# A helical minibinder against an Oxalobacter lysozyme inhibitor domain

The target is an Oxalobacter protein containing a C-type lysozyme inhibitor domain. Its site is a patch of strands and adjoining loops, and the binder presents two helices to it.

Target sequence: MKRLFLLLVLPLAACSTPDSNDISQNLLPLPPNAVSYQCDSGNRIIATYPTTETAEIRYQQETIPMQIAISASGARYVGDGLVWWTKGQDGTLFKAVNGNETGDLIERCTEVLK

Starting binder, 63 residues: SFSEDEIAEALADFLEEFGRRMILFYQNQLEKNGGKVDPDIIRKAYYRGLKTSLRNFLEALAQ

Predicted starting complex, target first:
């Protein structure tokens, strides 16, 4: 398993109980893989990550499928003319330009911790 | 060119964000499968996801 040494970072997942309900028992219920963001505009973004290479964001009543893209910092997703860029608890929405490039800022958001 | 410290910081950030995606994927698998998960499904998703994300990370460093 030599190529998987960094994959053993999964102790975070293994240190989490197999039952994911423990995280939400003392807080409002969350979808299992949803991350909620509060944006400076007053809008909200709900992000889910159906695979390690994809995201889905709910923004202004639309569900937007997105694909992981080139980034040296954080996780950058592109789809439907948008860029969703997460780093730590921060999420930033941009307009996509020239296909996949990061354009104008749309939203600055912070994860709502439960 | 990037310094050693800049590369280490970028790599740590990459590993942290990839780890977050793996945790969310694992939790989703537990939810959909009644609290059970096949370890081979997790391992394959990790390898495929890491390969894709690492390629993107290396491309960003080369720019």
């Amino acid at each position: 398993m030599k190529r998987l040494f960094l994959l053993l970072v999964l102790p975070l997942a293994a240190c989490s109980t197999p039952d994911s309900n423990d995280i939400s028992q003392n807080l409002l219920p969350l979808p299992p893989n949803a991350v909620s963001y509060q944006c400076d505009s007053g809008n909200r973004i709900i992000a889910t990550y159906p695979t390690t290479e994809t995201a889905e964001i709910r923004y202004q009543q639309e569900t937007i499928p997105m694909q992981i893209a080139i980034s040296a910092s954080g996780a950058r997703y592109v789809g439907d003319g948008l860029v969703w860029w997460t780093k730590g608890q921060d999420g930033t929405l941009f307009k996509a330009v020239n296909g996949n490039e990061t354009g104008d800022l749309i939203e600055r958001c912070t994860e709502v911790l439960k | 060119s990037f310094s050693e410290d800049e590369i280490a910081e970028a790599l740590a950030d990459f590993l942290e964000e990839f780890g977050r995606r793996m945790i969310l994927f694992y939790q989703n698998q537990l939810e959909k499968n009644g609290g059970k998960v096949d370890p081979d499904i997790i391992r394959k998703a990790y390898y495929r996801g890491l390969k894709t994300s690492l390629r993107n990370f290396l491309e960003a460093l080369a720019q």

Nothing here is measured in a lab: every structure and every effect is a computed prediction. Each candidate mutates the running best, initially the starting binder, and is compared with it.

## The helix ends and the tyrosine patch

The first candidate, L30Q with E31Q and F57V, is predicted to diminish binding. Beforehand, L30 grazes target residues 17 to 20 and E31 rests on target P32, while F57, on helix 2, covers target A72. The variant has no reliable pose, and no single mutation can be blamed.

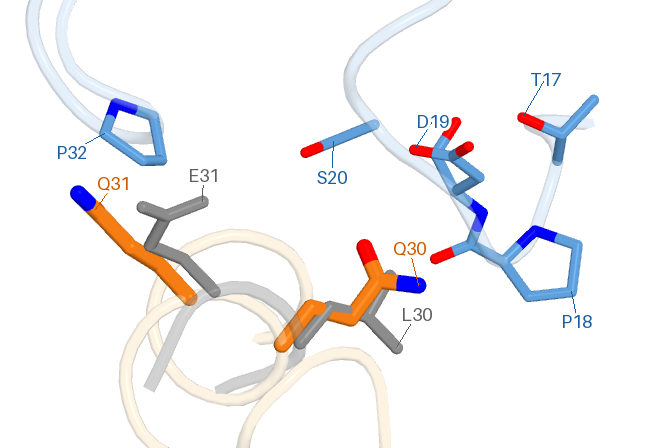
E31Q and L30Q, overlaid on the earlier pose near target T17 to S20 and P32, with old side chains gray, new ones orange and target residues blue. Throughout, dashed lines are the polar contacts of just the one model drawn; some don't hold up in repeat predictions, and the text doesn't count them.

L24M lowers predicted binding. The helix 1 leucine lies against target V35 and Y49. Flexible, unbranched methionine may fill that space less well, though its placement is uncertain.

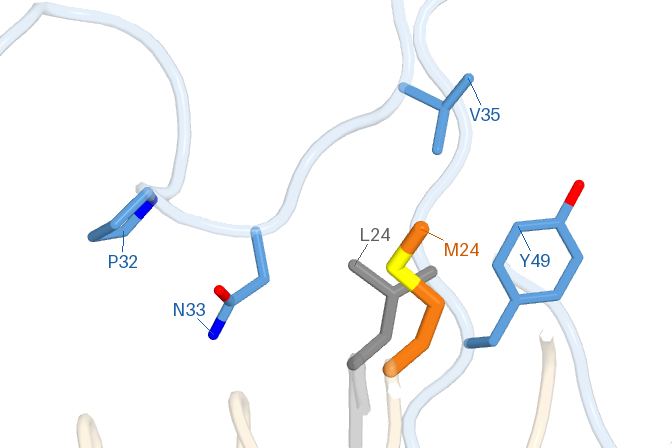
L24M beside target P32, N33, V35 and Y49.

A10K, early in helix 1, is predicted to diminish binding. The alanine only brushes target A72, and with no dependable pose for the lysine, the contacts offer no explanation.

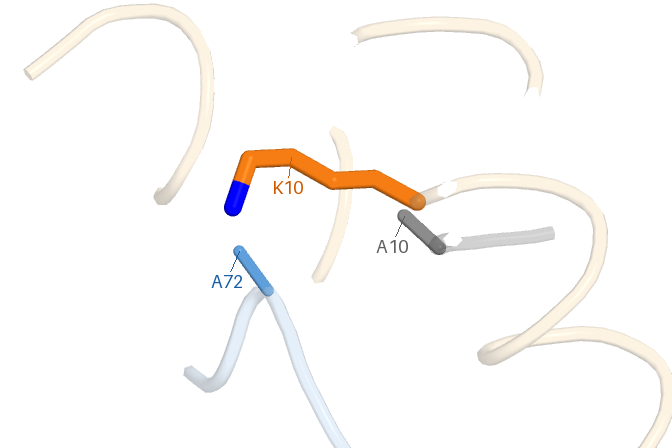
A10K beside target A72.

Together, R21Q, Y47P and Q63R are predicted to diminish binding sharply. Binder R21 lies on target Y49 and hydrogen-bonds to target Y77 and T86, whereas Y47 has no lasting contact and the terminal Q63 skims target I70. The new pose is unresolved. Glutamine may fall short of arginine's partners, and proline may disrupt helix 2.

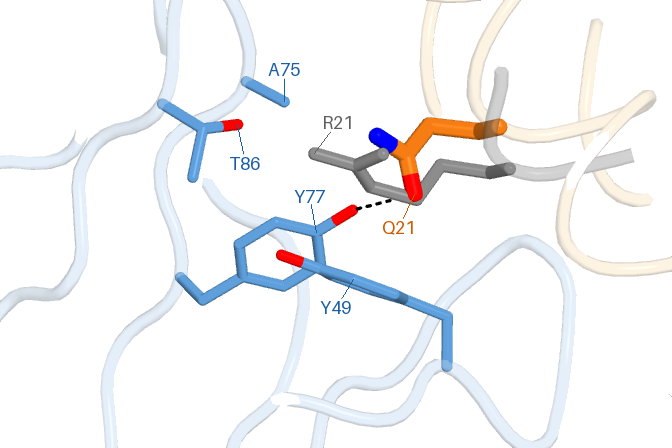
R21Q among target Y49, A75, Y77 and T86.

With E59K, predicted binding falls. The glutamate leans on target I70 near the end of helix 2. The mutation reverses its charge, but no salt bridge is at stake and the variant's pose is uncertain, so the cause stays open.

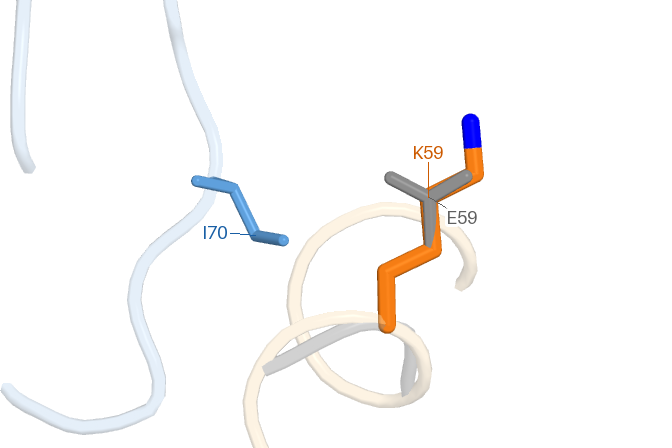
E59K, overlaid on the earlier pose beside target I70.

The combination of L24I, Q27L and S53R is predicted to boost binding and becomes the running best. I24 keeps target Y49 but leaves V35, and L27 packs against target N33 where glutamine only grazed S20. On helix 2, S53 had scarcely reached target T52 and I68. The longer R53 lies on I68 and hydrogen-bonds to target Y77 and the T52 backbone.

The pose also shifts: binder R21 and N28 gain hydrogen bonds to target Y49 and N33 respectively, while binder T52 loses one to target E53. Arginine's reach is a plausible contributor, but the three mutations share the credit.

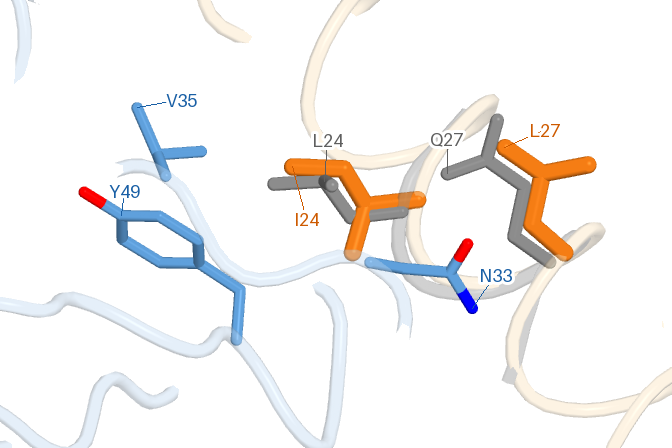
L24I and Q27L near target N33, V35 and Y49, with the old binder overlaid on the new pose.

## The glycine loops and the polar center

A10W, R20F and F57V bring a steep drop in predicted binding, with no trustworthy pose. A10 and F57 had only light contact around target A72. R20, on helix 1, had a hydrogen bond to the target G88 backbone and a salt bridge to target E111. Phenylalanine can make neither, although the added bulk at 10 or lost bulk at 57 may also matter.

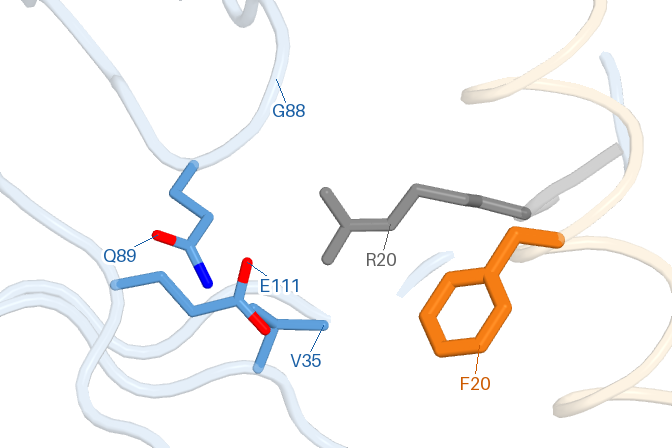
R20F, overlaid on the earlier pose near target V35, G88, Q89 and E111.

E17D, R20S and A60I are also predicted to diminish binding greatly. Binder E17 stretches across target G74, A75 and T86, hydrogen-bonding to T86 and the G88 backbone, while A60 sits against target S71 and A72. Aspartate and serine may be too short to replace E17 and R20, and isoleucine may crowd the loop. No clear pose emerges to test these ideas.

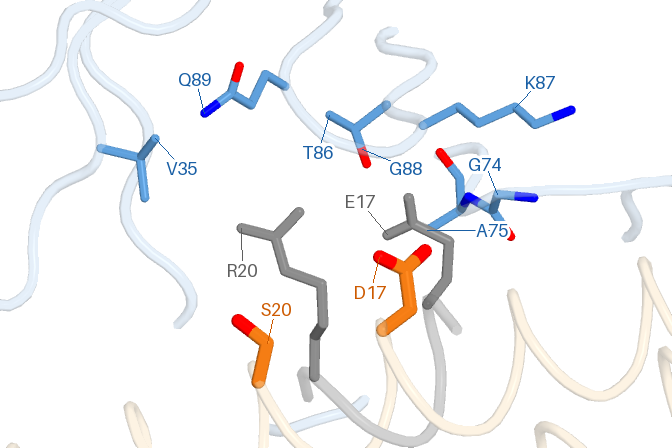
E17D and R20S near target G74, A75, T86, K87 and G88.

Pairing F25Y with R53K is predicted to diminish binding. The helix 1 tyrosine rests on target T51 just as phenylalanine does. Lysine gives up arginine's contacts with target T52, I68 and Y77 and bonds to the target G74 backbone instead. Its single amino group may bridge this site less well, though the tyrosine's effect is not separated.

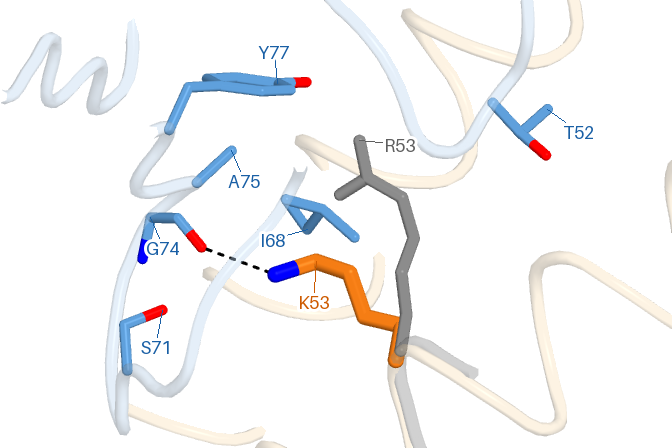
R53K among target T52, I68, G74, A75 and Y77.

For E16V with L27Y, the prediction is much weaker binding and no settled pose. On helix 1, E16 had just reached target G88 and L27 had packed against target N33. Valine suits helices poorly and tyrosine is bulky, so either could be responsible.

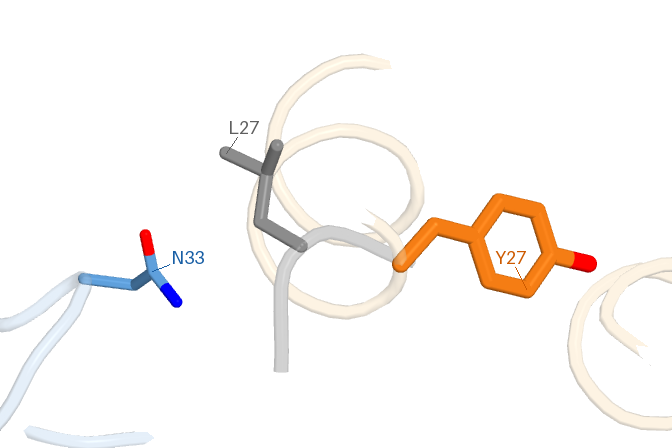
L27Y, overlaid on the earlier pose beside target N33.

F14M is predicted to boost binding and is carried forward. The phenylalanine on helix 1 has no steady target contact, and methionine merely brushes target G74. Elsewhere, binder E17 gains contact with target K87, F25 with target T52, and N56 bonds to the target A69 backbone, while some contacts lapse, including R20's bond to target G88. The flexible side chain may let the helices seat differently.

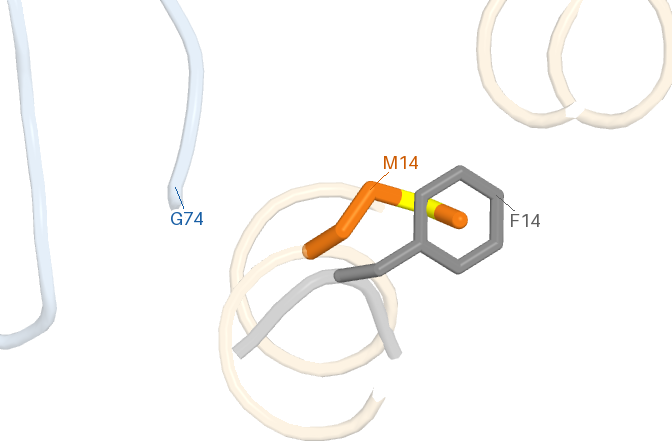
F14M beside target G74.

On its own, R21L causes a large fall in predicted binding. Leucine still covers target Y49 and touches target T52, but it cannot make arginine's hydrogen bonds to target Y49, Y77 and T86. Binder D13 also loses its bond to target S73. This hydroxyl-rich patch appears to need a long hydrogen-bond donor, consistent with the earlier R21Q candidate.

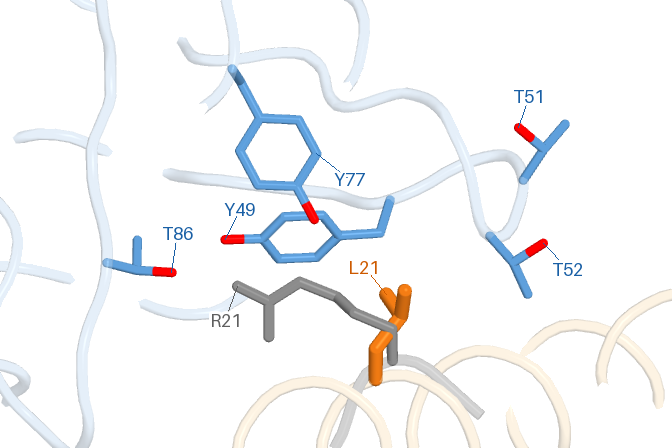
R21L among target Y49, T51, T52, Y77 and T86.

## The rim and the helix 2 contacts

A10K with L27A is predicted to boost binding, and both mutations stay. Where A10 touched target S73, lysine now lies along target A72, while A27 largely withdraws from target N33. Since A10K alone diminished predicted binding in the starting design, either its effect depends on its surroundings or L27A supplies the gain.

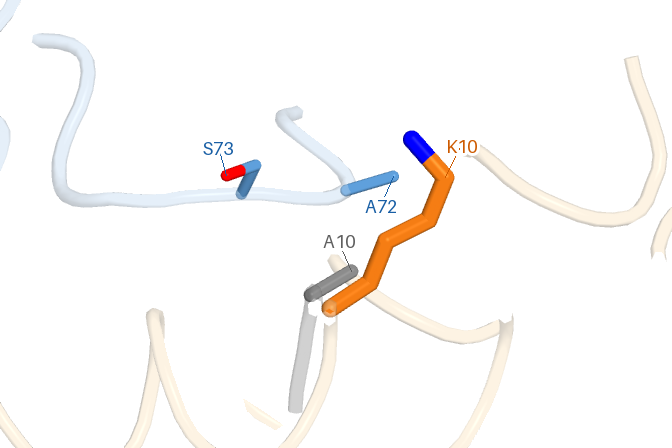
A10K beside target A72 and S73.

Predicted binding rises with A12K, which joins the running best. Neither side chain at this helix 1 position holds a target contact. Binder R20 trades its salt bridge to target E111 for packing against target G88, and R53 leaves target I68. These changes do not explain the gain, which may be indirect.

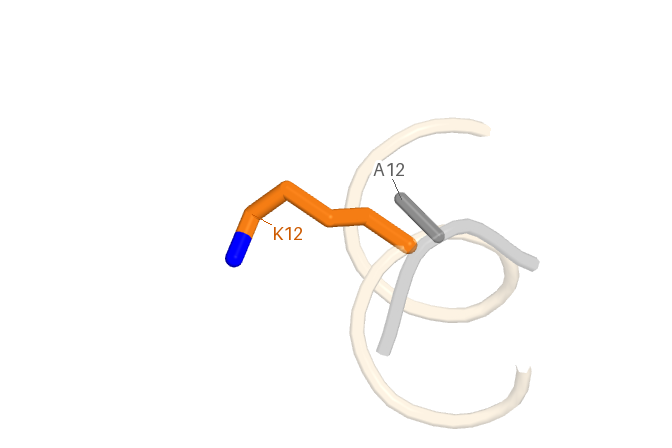
A12K, with no target residue close enough to be drawn.

A60F is predicted to diminish binding. Phenylalanine meets the same target S71 and A72 as alanine, but binder D13 loses its bond to target S73 and N56 its packing on target A69. The ring may push this loop away, as isoleucine may have earlier.

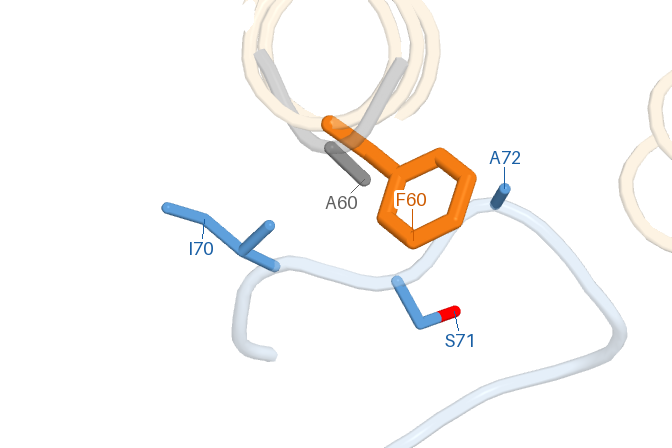
A60F beside target I70, S71 and A72.

E31R with R53H leaves predicted binding about the same, so the running best stands. R31 keeps glutamate's contact with target P32, adds target L30 and bonds to the target P31 backbone. H53 retains the bond to the target T52 backbone and packs against target T52 and I68, but loses Y77. Binder I24 and N28 lose their contacts with target Y49. Gains and losses may cancel.

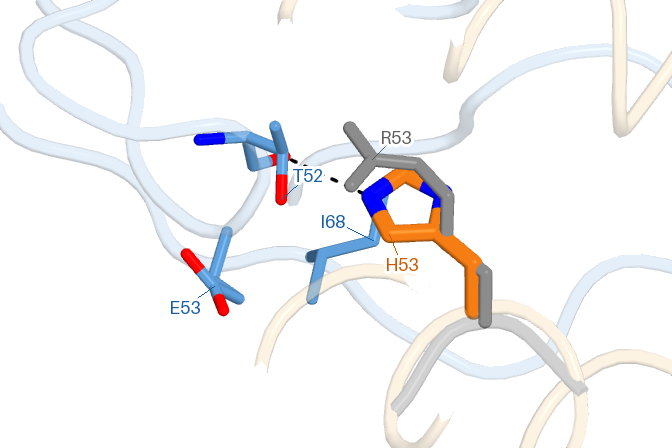
R53H near target T52, E53 and I68, with the old binder overlaid on the new pose.

## The whole interface

The best design overall is the one completed by A12K. It differs from the start by A10K, A12K, F14M, L24I, Q27A and S53R, and is predicted to bind far better, with a confidently modelled interface.

Final binder: SFSEDEIAEKLKDMLEEFGRRMIIFYANQLEKNGGKVDPDIIRKAYYRGLKTRLRNFLEALAQ

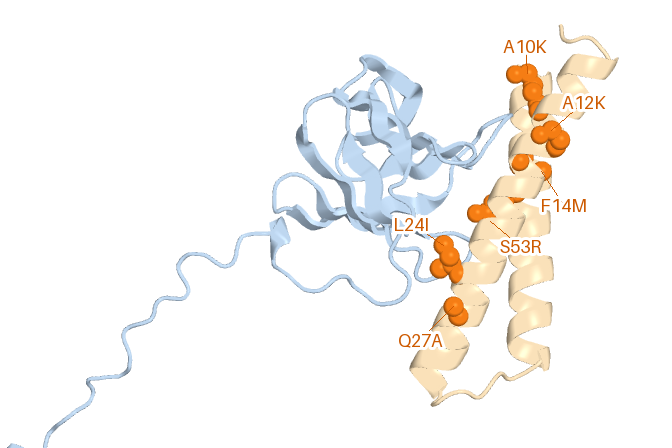
The final complex, with the target pale blue, the binder pale orange and side chains that differ from the start as orange spheres.

The predictions favor a polar center built from long side chains. The clearest case is binder R21, bonding to target Y49, Y77 and T86. Beside it, E17 reaches target T86 and G88, D13 bonds to target S73, and R53 links target T52 and Y77. Histidine at 53 is tolerated in company with E31R.

Around this center, the modelled interface uses a branched hydrophobic residue at 24 against target Y49, aromatic rings at 25 and 57 against target T51 and A72, and a small residue at 60. Binder R48 and T52 pair with target E53, and N28 and N56 add hydrogen bonds, though these four are never varied. Methionine at 14 and lysine at 12 are favored despite little or no direct contact.

The predictions argue against leucine at 21, methionine at 24, lysine at 59 and bulk at 60. Shortening E17, replacing R20, placing lysine at 53 and putting proline in helix 2 also look unfavorable, but that evidence comes only from combined mutations.